The target was the bacterial ferritin-like metal-binding protein YciE.

Target sequence: MAAKTMQDLLIEDLRDIYHAEKQIAKALPKMAKAAKSDQLRQAFEAHLEQTNGQIERLQQIFEELDTRARGKHCDAMEGLISEAQEILEMGLAPEVQDAALIAAAQKVEHYEIASYGTLHAYATACGLDRVAQLLDETLQEEKDTDTLLNKLAIGDVNKKALAAGGKKAA

Starting minibinder sequence: GRRRRLRRIRREIDEFKDDLQIALNIFKSDVKKIRKAARKNGMSPETLEEELIKRYKKFLKMADNETLDFEEDLAELN

Predicted complex (target, then binder):
């Protein structure tokens, strides 16, 4: 068996993130339904639309590489989504659950930021300019989503969670 | 063992179903966007039909790809 190349590594990691995106697309409707905050629900719904576009963009990347779009099971994302599901079963007050859901969602975003950053660097090193450009578009979208979630948490959701979790009827 | 293989087969079936649902959801979203644009911008019936057919063919291509993935994943369990 011939040794695998840098482009082989790129393709394997593309298959990994492709499977991860499908897992995220499956999870986002459940997270949106669970969100108490309308702003958080809308953020999850908007991100589902982005994730569907990112799945399609990955299909374009595979086509560019003359490789069939095929996922490789992503254990890391499975674990992150499992932790998000556990939040829904904790019995948290709805406002506290929103804060926890943002934290889980940001862990997902940071996995994607790390993954797409690496994929972009690999594609660039391989001289695959079109592939690198497509990966950069998704990387920027994930960074924007992380920024949005952070603003929601700090600006509103965490404050409401603290107030709800600490208050007693007067 | 045989129990482990059956669990992996069930996992692959569930993933196939989920992947087909994602493809269907993308198709439904595309159709909603095209119909909204047609109402807003006065798209001709011929142009609307062409756009819908393109999205249907995209869905079929995605579904075919998921079927190939499922077949390959099952073959790898041996």
């Amino acid at each position: 068996m011939a040794a695998k190349t840098m482009q082989d590594l790129l393709i394997e990691d593309l298959r990994d993130i492709y499977h991860a995106e499908k897992q995220i697309a499956k999870a986002l409707p459940k997270m949106a339904k669970a969100a108490k905050s309308d702003q958080l629900r809308q953020a999850f719904e908007a991100h589902l639309e982005q994730t569907n576009g990112q799945i399609e963009r990955l299909q374009q990347i595979f086509e560019e590489l003359d490789t069939r779009a095929r996922g490789k099971h992503c254990d890391a994302m499975e674990g992150l989504i499992s932790e998000a599901q556990e939040i829904l079963e904790m019995g948290l007050a709805p406002e506290v659950q929103d804060a926890a859901l943002i934290a889980a969602a940001q862990k997902v975003e940071h996995y994607e930021i790390a993954s797409y950053g690496t994929l972009h660097a690999y594609a660039t090193a391989c001289g695959l300019d079109r592939v690198a450009q497509l990966l950069d578009e998704t990387l920027q979208e994930e960074k924007d989503t992380d920024t949005l979630l952070n603003k929601l948490a700090i600006g509103d959701v965490n404050k409401k969670a603290l107030a709800a979790g600490g208050k007693k009827a007067a | 063992g045989r129990r482990r293989r059956l669990r992996r087969i069930r996992r692959e079936i569930d993933e196939f179903k989920d992947d087909l649902q994602i493809a269907l959801n993308i198709f439904k979203s595309d159709v909603k966007k095209i119909r909204k644009a047609a109402r807003k911008n006065g798209m001709s019936p011929e142009t609307l039909e062409e756009e819908l057919i393109k999205r249907y063919k995209k869905f079929l291509k995605m579904a075919d790809n998921e079927t190939l993935d499922f077949e390959e994943d099952l073959a790898e369990l041996n």

All structures were modeled rather than measured, so every effect on binding is a prediction.

The first mutant combined E15→L and I22→P in binder helix 1 and gave a large predicted loss. E15 had hydrogen-bonded to target H19, and I22 had rested against target K22 and A25, but the mutant could not be placed reliably. Leucine cannot form that hydrogen bond and proline tends to disrupt helices, so either could have contributed.

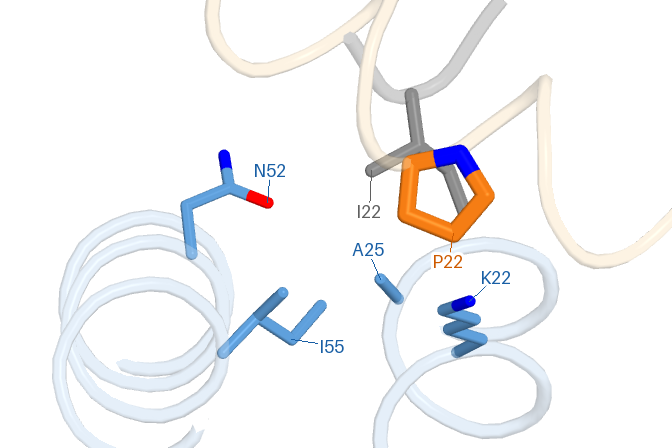
Binder I22→P near target K22, A25, N52 and I55, with the old side chain in gray, the new one in orange and target residues in blue. In every panel, a dashed line is a polar contact in that particular model; only those that persist from model to model count as bonds in the text.

E72→K, in helix 2, produced a predicted loss against the incumbent, still the starting design. Glutamate had formed salt bridges with target R68 and R70, whereas lysine put a positive charge beside R68. Binder N65 also lost its hydrogen bonds to R68. This arginine-bearing loop appeared to favor an acidic partner here.

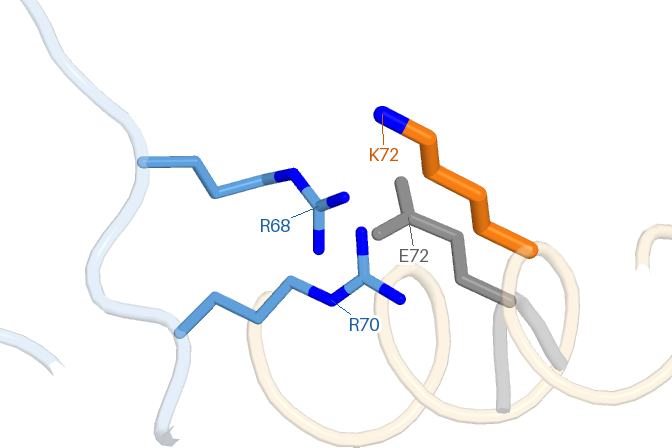
Binder E72→K beside target R68 and R70.

Pairing I26→F in helix 1 with E66→D in helix 2 led to a predicted loss. Phenylalanine kept the contacts with target N52 and E56 and added I55, but the shorter aspartate only grazed target K22, where glutamate had made a salt bridge. Bridges from binder K33 to target E49 and binder K61 to target E63 also disappeared, suggesting a wider disturbance.

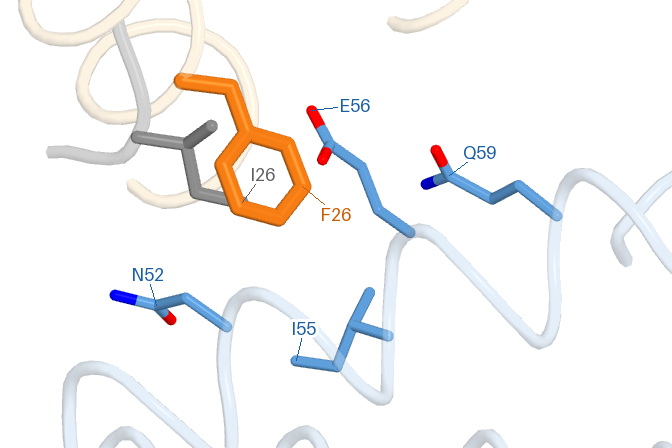
Binder I26→F among target N52, I55, E56 and Q59.

D19→L in helix 1, with L68→I in helix 2, brought a large predicted loss and left the binding mode uncertain. D19 had formed a salt bridge with target K22, and L68 had lain against target R68. Removing the charge seemed a likelier cause than exchanging similar hydrophobic residues, although this mutant could not separate them.

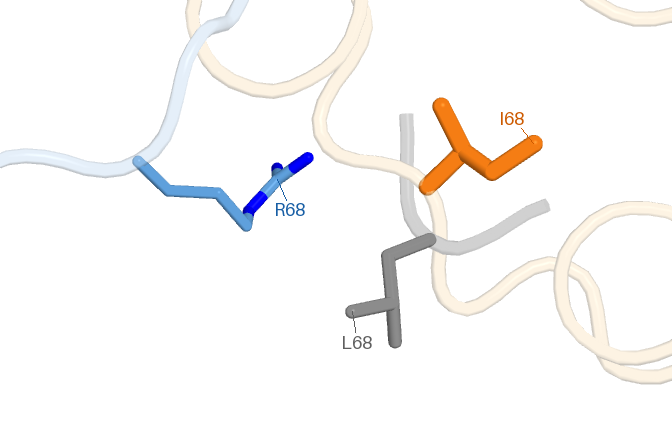
Binder L68→I near target R68, with the mutant superimposed on the incumbent's pose.

The combination of I26→Q and helix 2 mutation K58→R resulted in a predicted loss. Glutamine retained contact with target E56 but not N52, while arginine gave up lysine's salt bridge to E56 and merely brushed target Q59. Binder I22 lost contact with target A25, and binder N65 lost its hydrogen bonds to target R68. Either mutation could have been responsible.

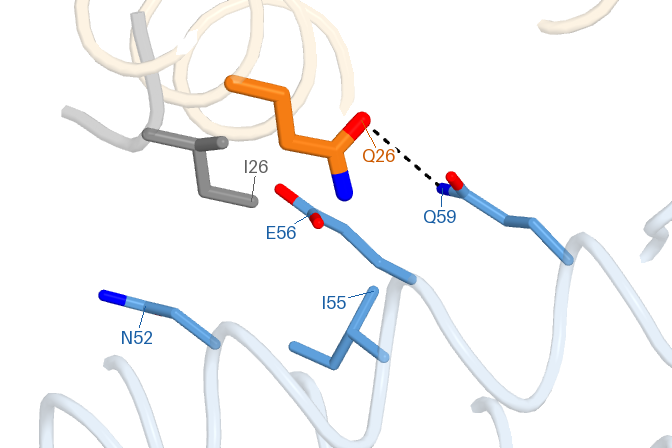
Binder I26→Q with target N52, I55, E56 and Q59.

D30→N, in helix 1, yielded a predicted gain and became the incumbent. Aspartate had sat close to the like charge of target E56, and the similarly sized, neutral asparagine hydrogen-bonded to it instead. Binder I26 also reached target I55. Relief of the repulsion probably helped outweigh the loss of binder K58's salt bridge to E56.

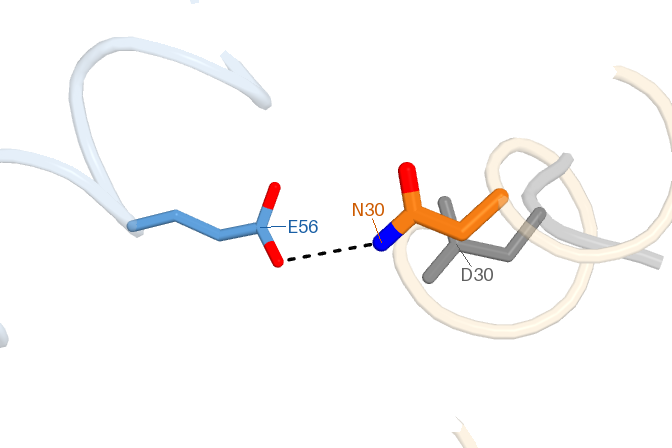
Binder D30→N beside target E56.

E66→M left predicted binding essentially unchanged and was not retained. Methionine made no persistent target contact in place of the salt bridge to target K22. That bridge thus seemed dispensable, perhaps because binder D19 paired with the same lysine.

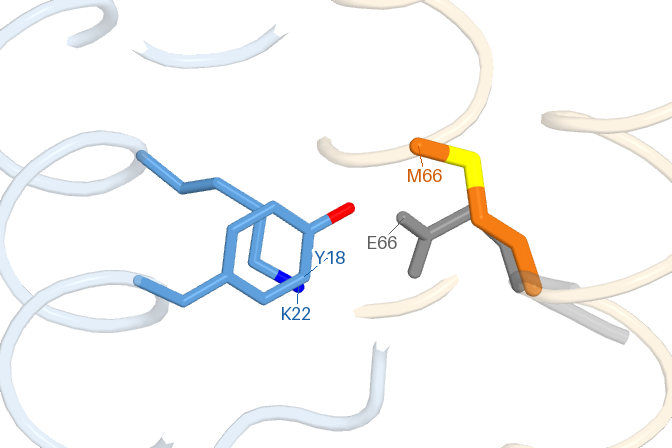
Binder E66→M near target Y18 and K22.

S29→K, in helix 1, caused a predicted loss. Serine had hydrogen-bonded to target E49, while lysine lay against it without forming a salt bridge. Although binder K58 regained its bridge to target E56, the small hydroxyl apparently suited this site better than a long, oppositely charged side chain.

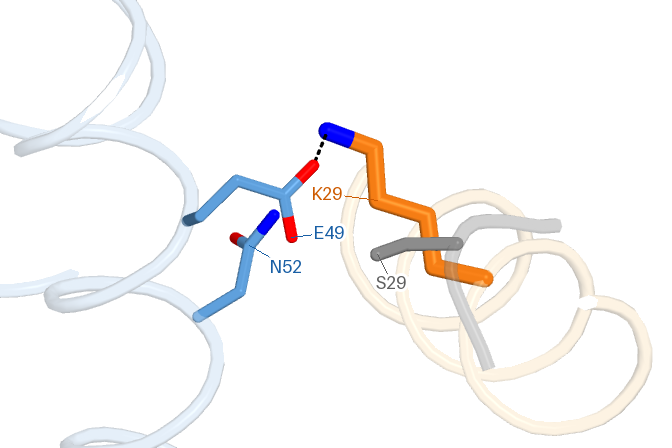
Binder S29→K near target E49 and N52.

M62→Y and D69→N, both in helix 2, together gave a predicted gain and were carried forward. Tyrosine preserved methionine's contact with target Q59. Asparagine traded salt bridges with target R68 and R70 for hydrogen bonds to R68 and the backbone of target A69, while staying against R70. An amide can donate to a backbone carbonyl, which may have suited the loop, but neither mutation was tested alone.

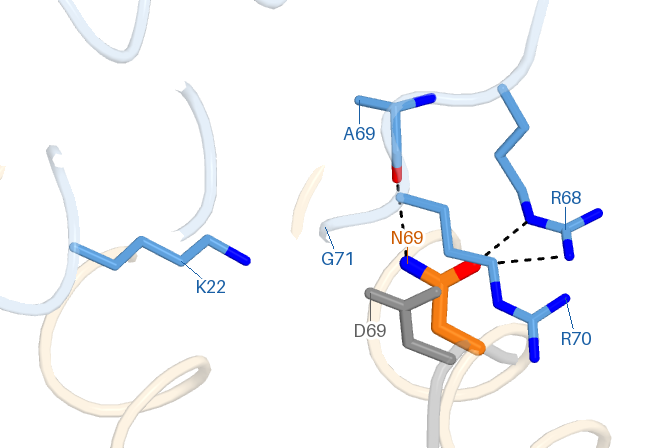
Binder D69→N with target K22, R68, A69, R70 and G71.

I22→V with L68→I made no appreciable difference to predicted binding, and the incumbent stayed. Valine still touched target K22, and isoleucine still touched target R68. Tolerance of L68→I here pointed toward D19→L as the cause of their earlier joint loss, though the background had changed.

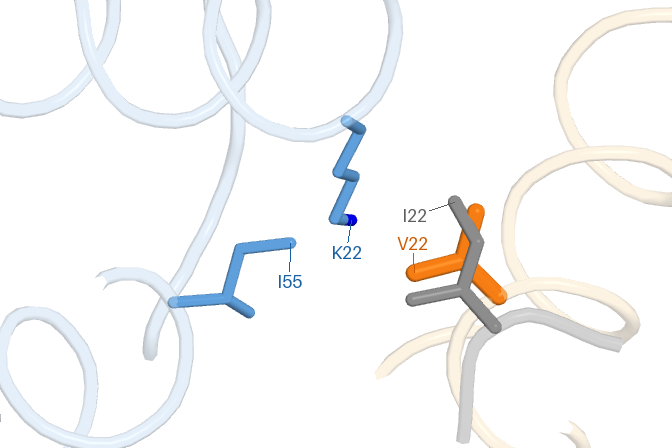
Binder I22→V near target K22 and I55.

I26→L and K33→F, both in helix 1, incurred a predicted loss. Leucine kept target N52 but lost I55 and E56. Phenylalanine made no lasting contact where lysine had bridged to target E49, and binder S29's hydrogen bond to E49 also vanished. New contacts elsewhere, including binder I22 with target I55, apparently did not compensate.

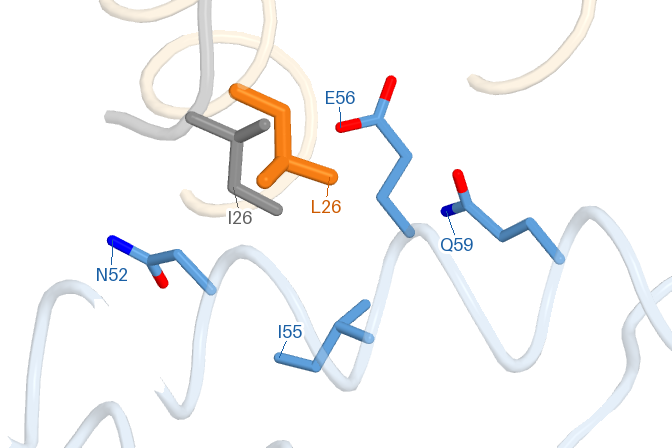
Binder I26→L among target N52, I55, E56 and Q59.

Alone, I22→V was neutral in the predictions and was not adopted. The smaller side chain maintained contact with target K22, so isoleucine's extra carbon seemed unnecessary. Binder Y62 gained a hydrogen bond to target E63 without evident benefit.

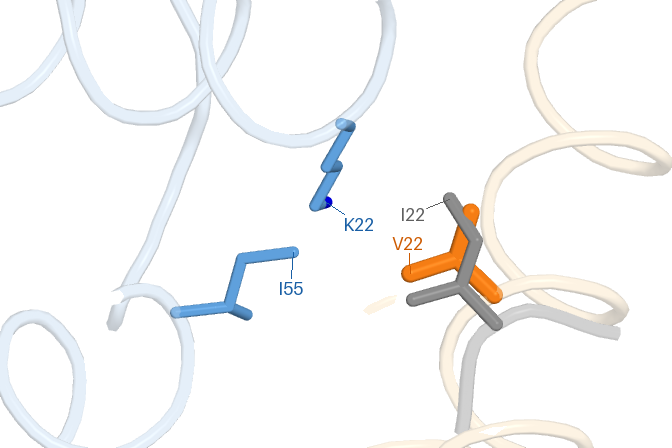
Binder I22→V beside target K22 and I55.

N65→Y and T67→V, in helix 2, delivered a predicted gain and formed the new incumbent. Tyrosine lay against target R68, as asparagine by then did, while neither residue at binder position 67 held a target contact. Binder Y62 added contact with target A69 and a hydrogen bond to E63, and binder K58 settled against target E56. An aromatic ring offers arginine a broader surface, which may have helped, but the mutations' contributions were not separated.

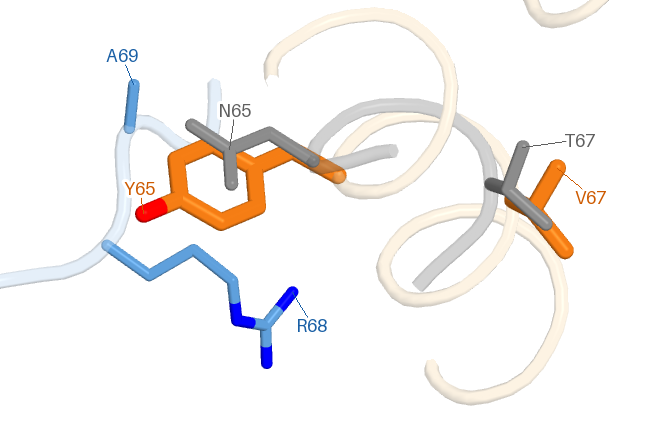
Binder N65→Y and T67→V with target R68 and A69.

K58→R on its own gave neither a predicted gain nor a loss, so lysine was kept. Arginine bridged to target E63 instead of E56, exchanging one acidic partner for another. This suggested that I26→Q had mattered more in their earlier pairing, albeit in a different background.

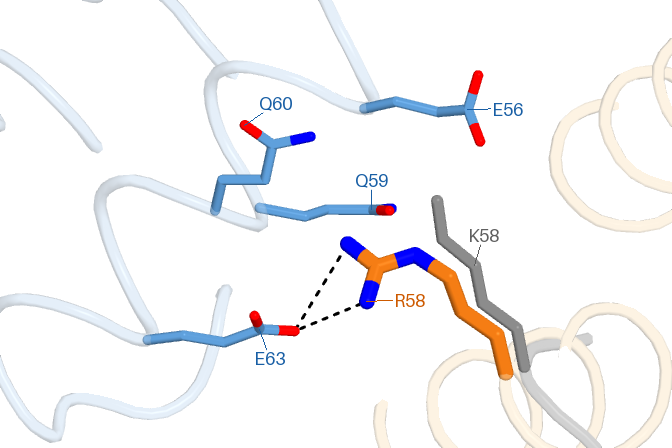
Binder K58→R near target E56, Q59, Q60 and E63.

E15→Y with helix 2 mutation E51→L showed a large predicted loss, and no dependable binding mode emerged. E15 had only skimmed target H19 and H73, and E51 had no stable target contact, so the contacts did not explain the result.

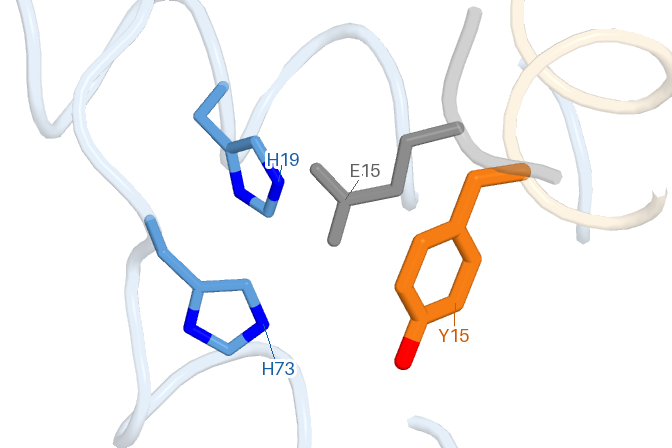
Binder E15→Y near target H19 and H73, with the mutant overlaid on the incumbent's pose.

Combining Q21→E and I22→V in helix 1 left predicted binding about level, and neither was kept. Binder position 21 made no sustained target contact with either side chain, and valine again preserved the contact with target K22.

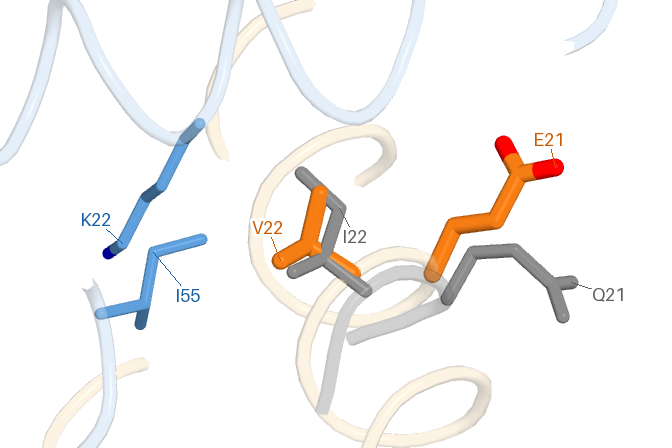
Binder Q21→E and I22→V with target K22 and I55.

I22→V with F59→Q, in helix 2, led to a large predicted loss and an unresolved binding mode. Because I22→V had been tolerated alone, F59→Q was the likely cause. Binder F59 had no persistent target contact, so it may instead have supported the binder's fold, a role that polar glutamine would fill poorly.

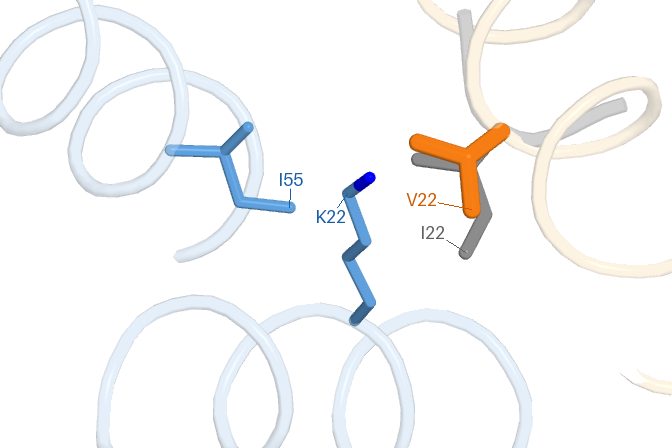
Binder I22→V near target K22 and I55, with the mutant aligned to the incumbent's pose.

Q21→E alone had no clear effect on predicted binding and was not carried forward. Neither glutamine nor glutamate engaged the target consistently, so the added charge probably mattered little.

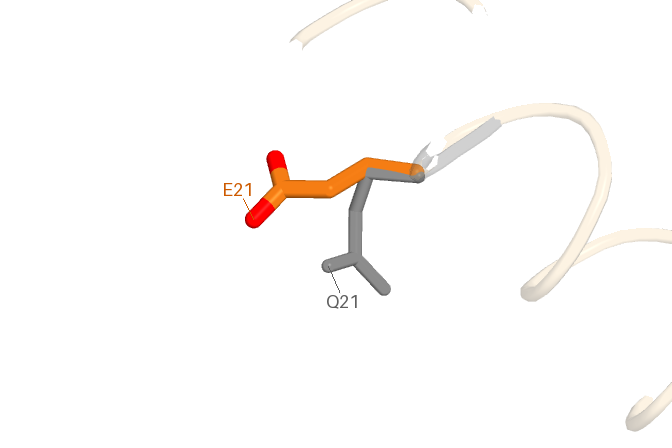
Binder Q21→E, with no target residue close enough to be drawn.

The best design carried D30→N, M62→Y, N65→Y, T67→V and D69→N. It showed a large predicted gain over the start, with a confidently modeled interface.

Final sequence: GRRRRLRRIRREIDEFKDDLQIALNIFKSNVKKIRKAARKNGMSPETLEEELIKRYKKFLKYADYEVLNFEEDLAELN

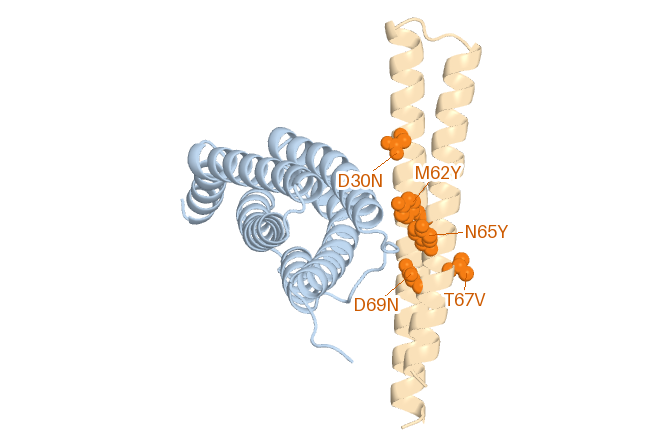
The final complex, with the target in pale blue, the binder in pale orange and side chains that differ from the start as orange spheres.

Overall, the predictions favored a binder matched to the target's separate charged patches. On helix 1, acidic D18 and D19 paired with target K26 and K22, while small, polar S29 and basic K33 engaged target E49. Neutral N30 suited target E56 better than aspartate did. Isoleucine or valine served at binder position 22, and I26 covered target N52, I55 and E56. Binder R11 reached target H73 and E78 but was never varied.

On helix 2, basic K58 and K61 met target E56 and E63, with arginine also accepted at 58. The favored design placed Y62 against target Q59, E63 and A69. At the target's R68–R70 loop, it presented aromatic Y65, aliphatic L68, hydrogen-bonding N69 and acidic E72, D73 and E76. Binder positions 21 and 66 appeared more permissive.

The predictions argued against like charges facing target E56 or R68, and against lysine at binder position 29. Less certainly, because the mutations came in pairs, they disfavored proline at binder position 22, hydrophobic replacements for E15, D19, K33 or E51, the tested substitutions of I26, and a polar residue in place of F59.